# Mutating a minibinder against a COQ10 START domain protein

The target is the coenzyme Q-binding protein COQ10 START domain-containing protein from Actinomycetota.

Target sequence: MVDSASETELIAASAEKCFDVAIDVERYPEWAPDIKEALVRERDSQNRPVLVEYRASALGRSTHYTLKYDYANAPKQISWHLAQGDIMRSIDGSYKFEQSDTNTKVTYSLSVELIVPIPGFIKRRAEGRILHTLKELKARCES

Starting binder sequence: PLSPEERIRYLLSLQAGGFIHYARAALEAVIAADGEGSEDERIERLVAQAPPDKRDALRRFLRP

Predicted complex (target, then binder):
Amino acid sequence: MVDSASETELIAASAEKCFDVAIDVERYPEWAPDIKEALVRERDSQNRPVLVEYRASALGRSTHYTLKYDYANAPKQISWHLAQGDIMRSIDGSYKFEQSDTNTKVTYSLSVELIVPIPGFIKRRAEGRILHTLKELKARCES
Amino acid sequence: PLSPEERIRYLLSLQAGGFIHYARAALEAVIAADGEGSEDERIERLVAQAPPDKRDALRRFLRP
Repeated sequence: MVDSASETELIAASAEKCFDVAIDVERYPEWAPDIKEALVRERDSQNRPVLVEYRASALGRSTHYTLKYDYANAPKQISWHLAQGDIMRSIDGSYKFEQSDTNTKVTYSLSVELIVPIPGFIKRRAEGRILHTLKELKARCES
Repeated sequence: PLSPEERIRYLLSLQAGGFIHYARAALEAVIAADGEGSEDERIERLVAQAPPDKRDALRRFLRP
């Protein structure tokens, strides 16, 4: 199994609002601290971003990658995969939006494979560090 | 406390940033587990495992 991480958040907003924020990728650098650049190279017939170039940078590390977005299951789901990347062999991810009354349960999922082999025990430890960071960020969001 | 829009944005930041933290942690752990020679020598052994066209990019990523 490729290493993966998943996180779910209940958000007091409609699924439509969550979807709209999720596809507004050109604004990601304004509020996503690790995203330094986002450039839409291709849009579909509904003007939704399909091919997006990113530069991510954190803790002295920087990398470029391009994601291709899939809207076949929109608006309930957005998925993406790696089109081109500097240090990744693959990226597969998704947002799922499940509206319940006035709230939406948003599930983020991500799987990554690097361009070099990583022993399984190291993959699991690295995933654990990501989950710990996400847990701390979530705790700040909840106060 | 975060507004609903801020909570959405927090979740979305994980898409773009989550993998770089994973990549950094995993690659640093591989280099540490190598245990032989200088850090530069360990980095080059790891870089040699990458496809030739990706080696420069991996080297740049590993050397802040």

All structures and binding effects here are computed rather than measured, and may be mistaken.

1. Per the model, the binder mutations Leu2→Phe and Phe61→Ile probably impair recognition of the target. The starting design remains the template, the best design so far. Its Phe61 lies against the target's Arg61, Ser62, Thr63 and Ile87, with a backbone hydrogen bond to Arg61, whereas the smaller, branched isoleucine keeps only Ile87. Phe2 also loses the contact that leucine makes with target Cys141, so either mutation could be responsible.

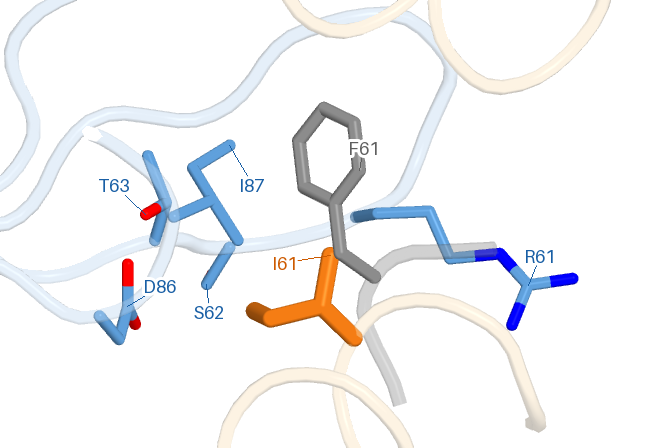
Phe61→Ile near target Arg61, Ser62, Thr63 and Ile87, with the old side chain gray, the new one orange and target residues blue. Dashes in these pictures mark polar contacts in a single prediction; the text follows the consensus of the predictions, so the two can differ.

2. With Ser13→Met, Ala16→Gly and Phe61→Val, predicted binding comes out far weaker than for the template. The mutant cannot be placed reliably on the target and is discarded. In the template, Ser13 touches target Ala32, while Ala16 rests on Ile35 and hydrogen-bonds through its backbone to Tyr65. Glycine may loosen this loop, and valine again removes the ring at position 61, but the effects cannot be separated.

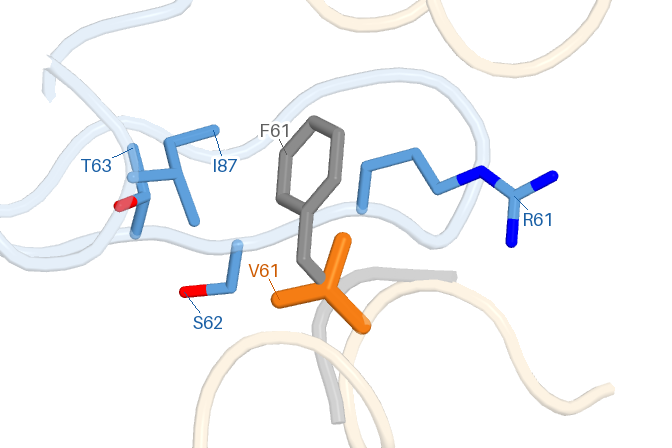
Phe61→Val, superimposed on the template's pose, near target Arg61, Ser62, Thr63 and Ile87.

3. With Glu5→Asp and Glu28→Lys, the modelled complex seems just as tightly bound, and the template stands. The shorter aspartate preserves the salt bridge from the binder's first helix to target Lys17. Lys28, in the second helix, gives up glutamate's salt bridge to target Arg61 and finds no lasting partner, which suggests that this charge pair contributes little.

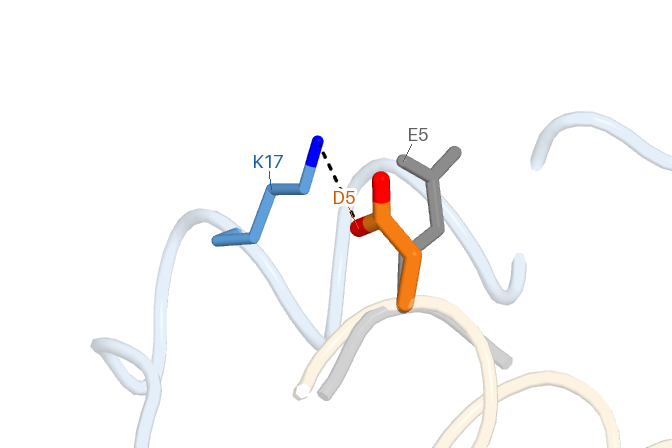
Glu5→Asp beside target Lys17.

4. The Arg7→Ile, Lys54→Asn mutant's predicted engagement with the target remains steady, so neither mutation is kept. Ile7 only grazes target Cys141, losing arginine's hydrogen bond to that residue's backbone. In the binder's fourth helix, Asn54 still lies against target Ile115 and moves its hydrogen bond from the backbone of Gly85 to that of Asp86. A neutral donor apparently serves here about as well as a charged one.

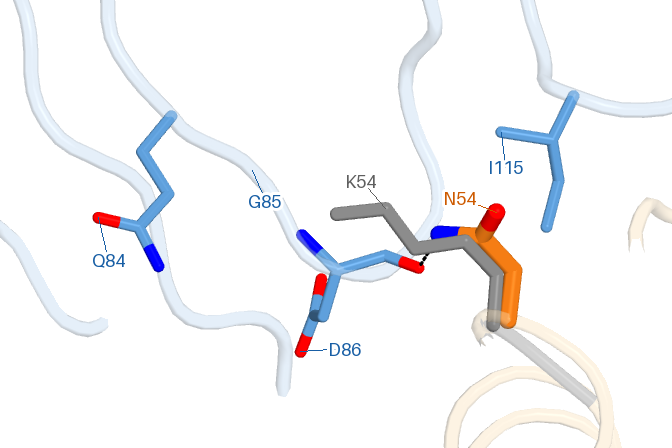
Lys54→Asn near target Gly85, Asp86 and Ile115.

5. When Tyr10→Met is paired with Leu27→Val, predicted binding holds, and the template is unchanged. Met10 keeps tyrosine's contact with target Cys141 but not with Leu137. Val27, shorter than leucine, scarcely reaches target Leu114. These losses appear affordable, or may be offset by a new contact between binder Gln49 and target Pro117.

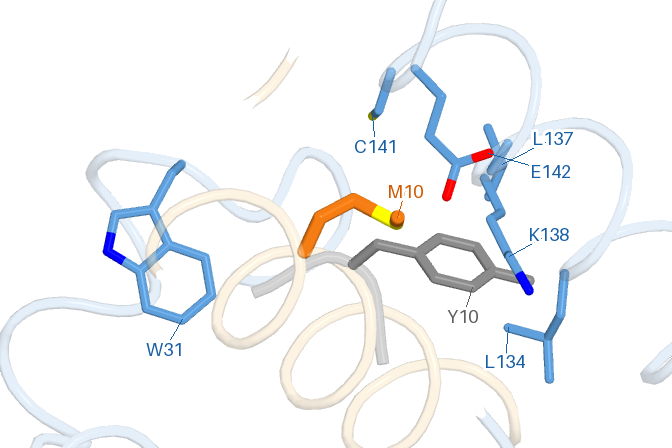
Tyr10→Met near target Leu137 and Cys141.

6. The affinity computed for His21→Arg with Val30→Pro is likely equal to that of the template, which is retained. Arg21 turns histidine's hydrogen bond with target Asp34 into a salt bridge and reaches Ala58, Leu59 and Leu137. It also approaches the target's positive Arg140, which may cancel the benefit. Pro30 exchanges valine's contacts with target Ile118 and Ile122 for one with Pro119.

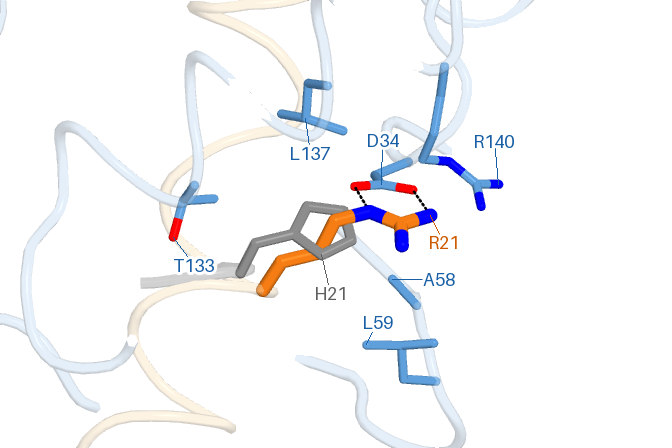
His21→Arg near target Asp34, Ala58, Leu59, Leu137 and Arg140.

7. Per the model, Ser13→Glu and Arg63→Asn probably leave recognition intact, and neither is adopted. Position 13 moves its contact from target Ala32 to Pro33, without the new carboxylate forming a salt bridge. Position 63 merely brushes target Arg61 before and after. Both sites seem peripheral enough to accept a change of charge.

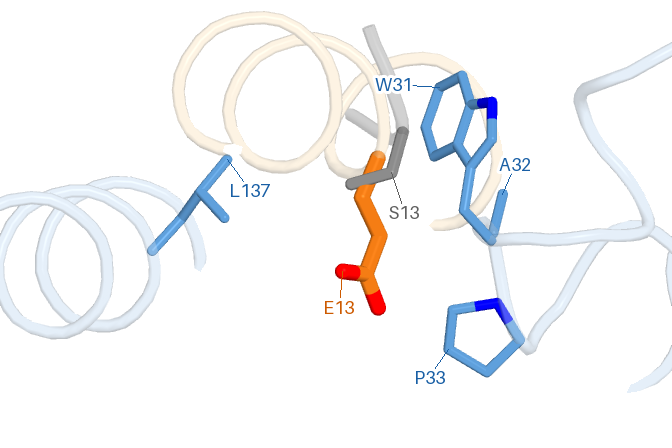
Ser13→Glu near target Ala32 and Pro33.

8. With Ile20→Val and Arg24→Tyr, predicted binding comes out stronger, and this mutant becomes the template. Both sites lie in the second helix. Val20, though smaller, keeps target Ala56 and Ser57 and adds Ala58 and Arg61, suggesting a closer fit against the target's strand. Tyr24 lies on target Leu59 and Arg61 as arginine does, but no longer holds a positive charge near Arg129. Better fit and less repulsion may both contribute. The salt bridge from binder Glu28 disappears, again suggesting that it is dispensable.

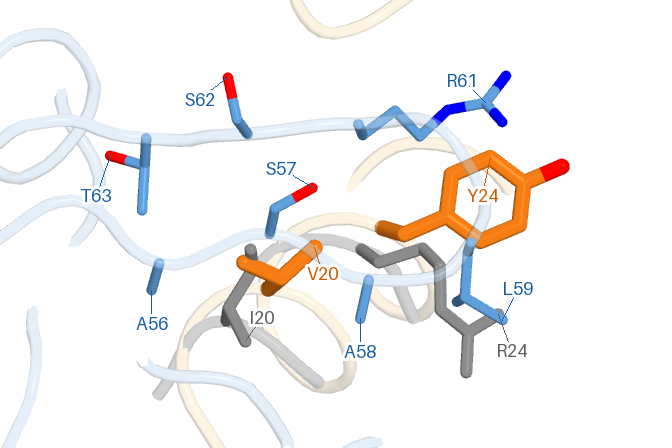
Ile20→Val and Arg24→Tyr near target Ala56, Ser57, Ala58, Leu59 and Arg61.

9. With Val30→Ala and Leu58→Ala, the modelled complex seems far more loosely bound, and the mutant is dropped. No dependable binding arrangement emerges. In the template, Val30 touches target Ile118 and Ile122, and Leu58 touches Ile115. Shortening both to methyl groups plausibly strips too much cover from this hydrophobic stretch, and may also weaken the binder's own fold.

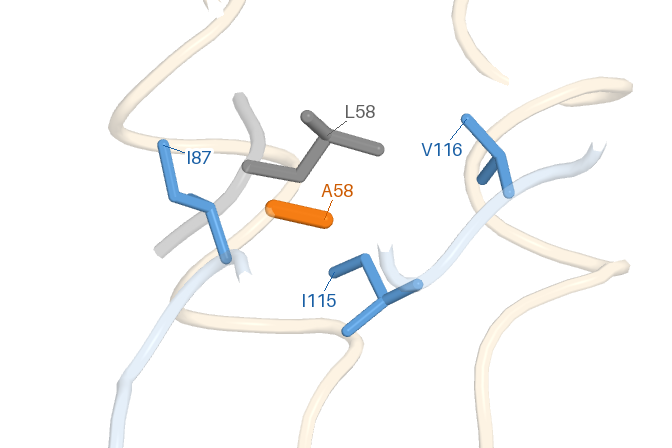
Leu58→Ala near target Ile87, Ile115 and Val116.

10. The Tyr10→Phe, Gly17→Ser mutant's predicted engagement fades, so the template stays. In that template, Tyr10 hydrogen-bonds to the backbone of target Leu134 and touches Lys138. Phenylalanine, lacking the hydroxyl, settles on Leu137 and Cys141 instead. Ser17 gains a hydrogen bond to target Asp34, which glycine hardly touches, but binder Leu62 loses its backbone bond to Arg61. Since mutant 5 tolerates methionine at position 10, the missing hydroxyl is an uncertain explanation; the loop may instead need glycine's flexibility.

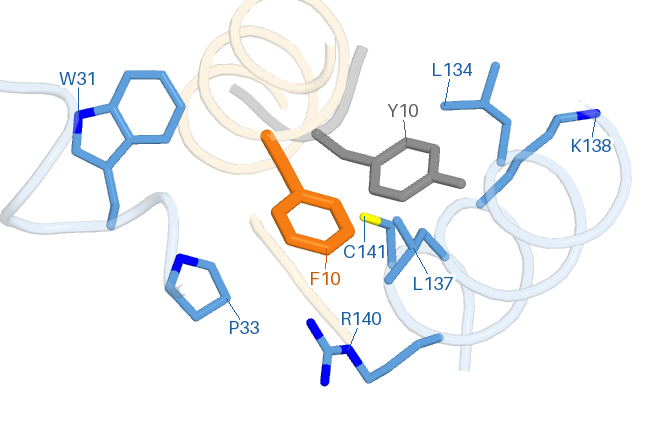
Tyr10→Phe near target Leu134, Leu137, Lys138 and Cys141.

11. When Phe19→Leu is paired with Val30→Thr, predicted binding improves, and both enter the template. Leu19 stays against target Tyr65, Leu110 and Val112 but releases Met88 and Ile91. Thr30 moves from target Ile118 and Ile122 to Pro119. Meanwhile, binder Tyr22, Gln49 and Leu58 gain contacts with target Val112, Pro117 and Val116, respectively. The smaller residue at position 19 may let its neighbors seat better, although neither mutation is tested alone.

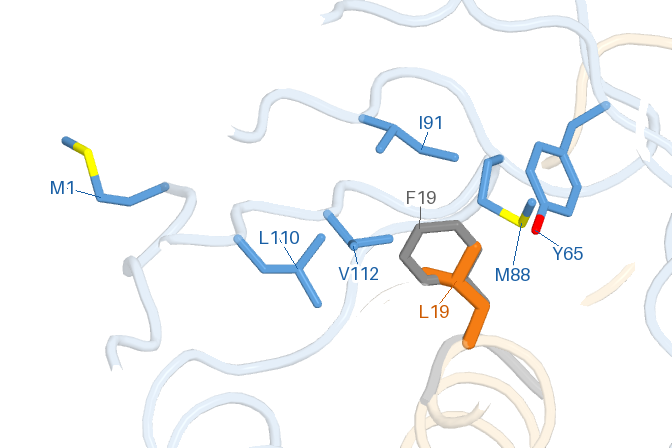
Phe19→Leu near target Tyr65, Met88, Ile91, Leu110 and Val112.

12. The affinity computed for Leu11→Phe, Gln15→Pro and Ala26→Ile is likely far better than the template's, and all three are carried forward. Ala26 touches only target Ile118, whereas isoleucine spans Leu114, Ile118, Ile122 and Ala126, a good match for a branched hydrophobic side chain. Leu11 gives up target Glu9, Ile11, Tyr95, Val106 and Tyr108, and Gln15 gives up Trp80; their replacements only skim Arg129.

The pose also shifts. Binder Ile8 leaves target Ile11 for Phe121 and Ile122, and Glu5 forms a salt bridge with Arg125. The gain may reflect the added packing at position 26, the relocated first helix, or both.

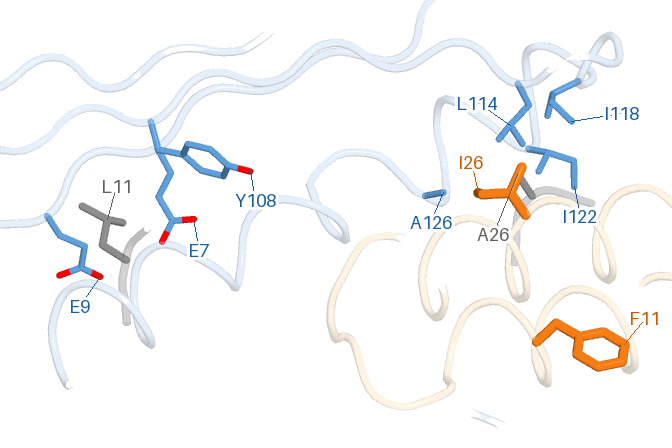
Ala26→Ile and Leu11→Phe, with target Glu9, Tyr108, Leu114, Ile118, Ile122 and Ala126.

13. Per the model, Gln49→Ala and Lys54→Arg probably leave recognition intact, so mutant 12 remains the template. Ala49 still touches target Pro117, implying that glutamine's amide is unnecessary. Arg54 keeps lysine's contact with target Ile115 and its hydrogen bond to the Gly85 backbone. It loses packing on Asp86 and adds a bond to the Met88 backbone, with no clear net benefit.

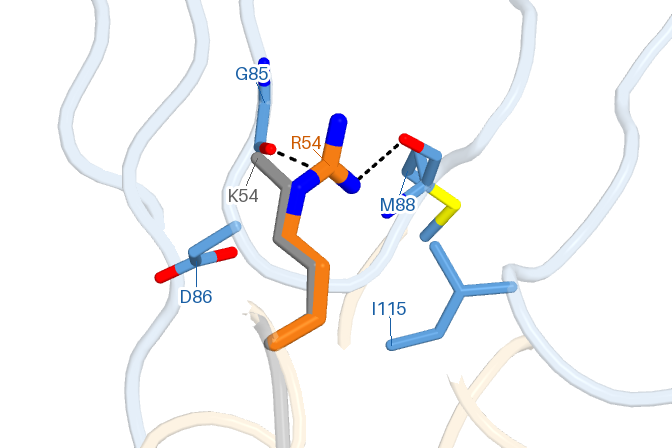
Lys54→Arg near target Gly85, Asp86, Met88 and Ile115.

14. With Lys54→Glu and Leu58→Lys, predicted binding comes out far weaker, and both are rejected. The model finds no trustworthy placement for this mutant. Glutamate cannot donate lysine's hydrogen bond to target Gly85 and would bring negative charge near Asp86. Lys58 would put a charge where leucine meets the nonpolar target Ile115. Either could be costly, though the similar outcome of mutant 9 casts suspicion on losing Leu58.

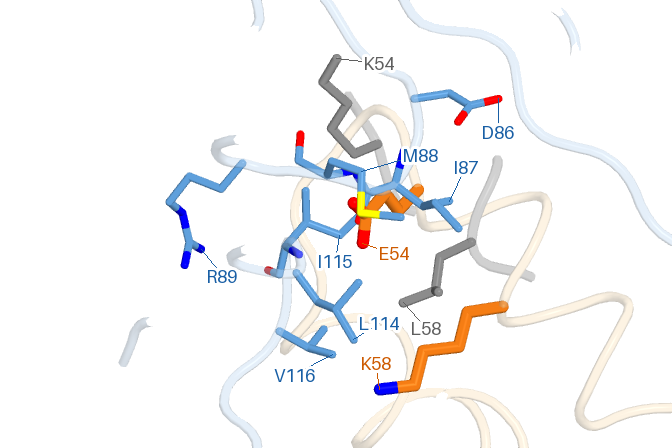
Lys54→Glu and Leu58→Lys, superimposed on the template's pose, near target Asp86, Ile87 and Ile115.

15. With Glu5→Gly, Tyr24→Arg and Lys54→Arg, the modelled complex seems far more loosely bound, and the template is kept. Gly5 loses the salt bridge to target Arg125, and the pose shifts, returning binder Ile8 from target Phe121 and Ile122 to Ile11. Arg24 still touches target Leu59 and Arg61, but reverses a mutation from mutant 8. Arg54 bonds to the target's Gly85 and Asp86 backbone and is tolerated in mutant 13, making the other two mutations likelier causes.

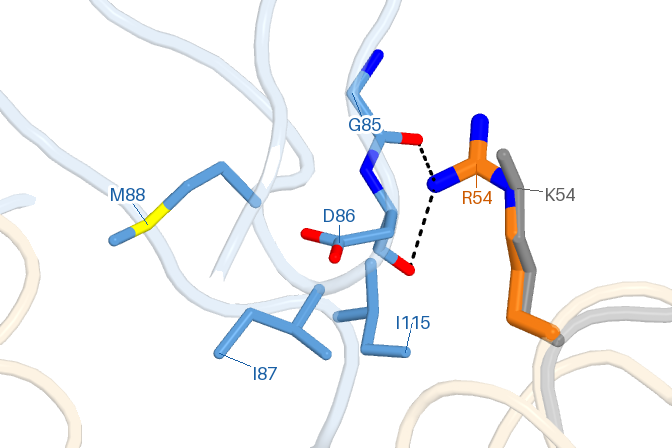
Lys54→Arg near target Gly85, Asp86 and Ile115.

16. The Ser13→Leu, Ala29→Phe, Phe61→Tyr mutant's predicted engagement fades sharply, and it is set aside. Tyr61 reproduces phenylalanine's contacts, while position 13 trades a glancing contact with target Arg129 for equally faint ones with Glu7 and Tyr108. Phe29 extends beyond alanine's partner, target Ile122, onto Arg125 and Ala126. The pose shifts, and binder Glu5 and Ile8 lose their hold on that same target helix. The bulky Phe29 may crowd them out.

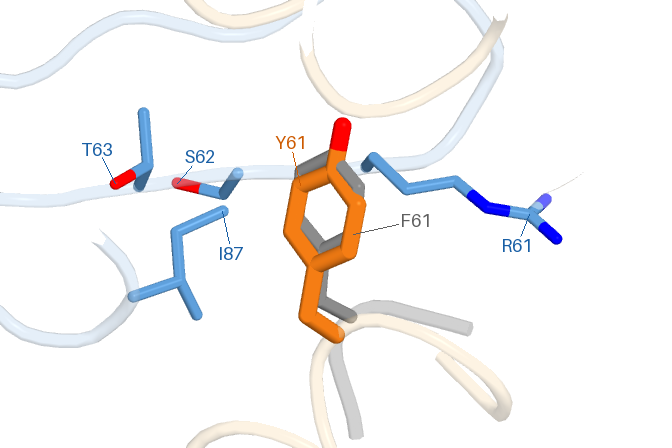
Phe61→Tyr near target Arg61, Ser62 and Ile87.

17. When His21→Leu is paired with Tyr24→Met, predicted binding worsens greatly, and the template stands. Leu21 touches target Ala58, Leu59 and Thr133 but loses histidine's side-chain and backbone hydrogen bonds to Asp34. Met24 retains tyrosine's contacts with target Leu59 and Arg61. Again the pose shifts, taking binder Glu5 and Ile8 back to target Lys17 and Ile11. Because mutant 6 tolerates arginine at position 21, a polar partner for Asp34 may be what is missing, though the loss of the Tyr24 ring could also matter.

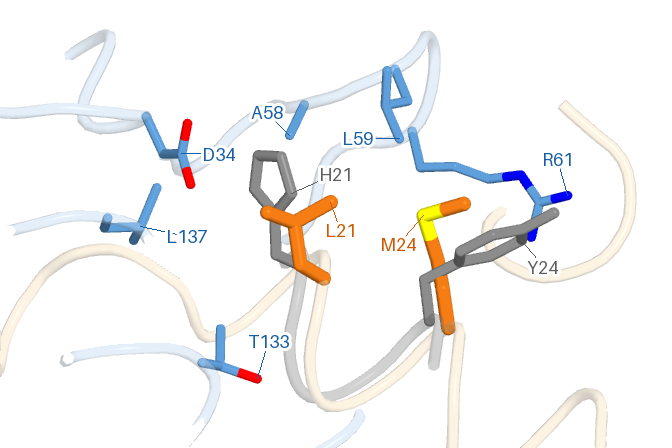
His21→Leu and Tyr24→Met near target Asp34, Ala58, Leu59, Arg61 and Thr133.

The best design overall is mutant 12, which has a confidently modelled interface and is predicted to bind far better than the starting design. It carries Leu11→Phe, Gln15→Pro, Phe19→Leu, Ile20→Val, Arg24→Tyr, Ala26→Ile and Val30→Thr.

Final binder sequence: PLSPEERIRYFLSLPAGGLVHYAYAILEATIAADGEGSEDERIERLVAQAPPDKRDALRRFLRP

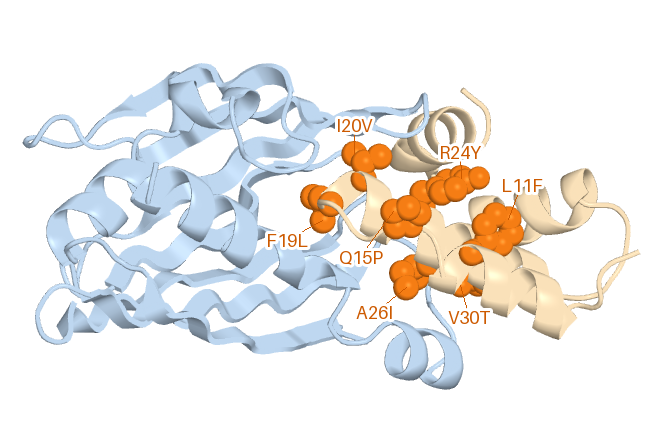
The final complex, with the target pale blue, the binder pale orange and side chains that differ from the start as orange spheres.

The predictions favor a binder whose second helix carries the center of the interface, although paired and triple mutations leave each position's share uncertain. They favor Leu19 against target Tyr65, Met88 and Val112, a compact Val20 on Ala56 to Ala58, and an uncharged Tyr24 over Leu59 and Arg61. Position 21 appears to need a hydrogen-bond donor for target Asp34, and position 26 a branched hydrophobe for Leu114, Ile118, Ile122 and Ala126. Binder Tyr22, never varied, hydrogen-bonds to target Asp3.

On one flank, the favored pose sets binder Glu5 against target Arg125 and Ile8 on Phe121 and Ile122. On the other, it uses a donor at position 54 for the target backbone around Gly85, Leu58 on Ile115, and Phe61 on Arg61, Ser62 and Ile87.

The predictions argue against combinations that shrink or charge Leu58, replace Phe61, put an acid at position 54, add bulk at position 29 or leave target Asp34 without its partner at position 21. Above all, they disfavor changes that pull the binder's first helix away from the target's Phe121, Ile122 and Arg125.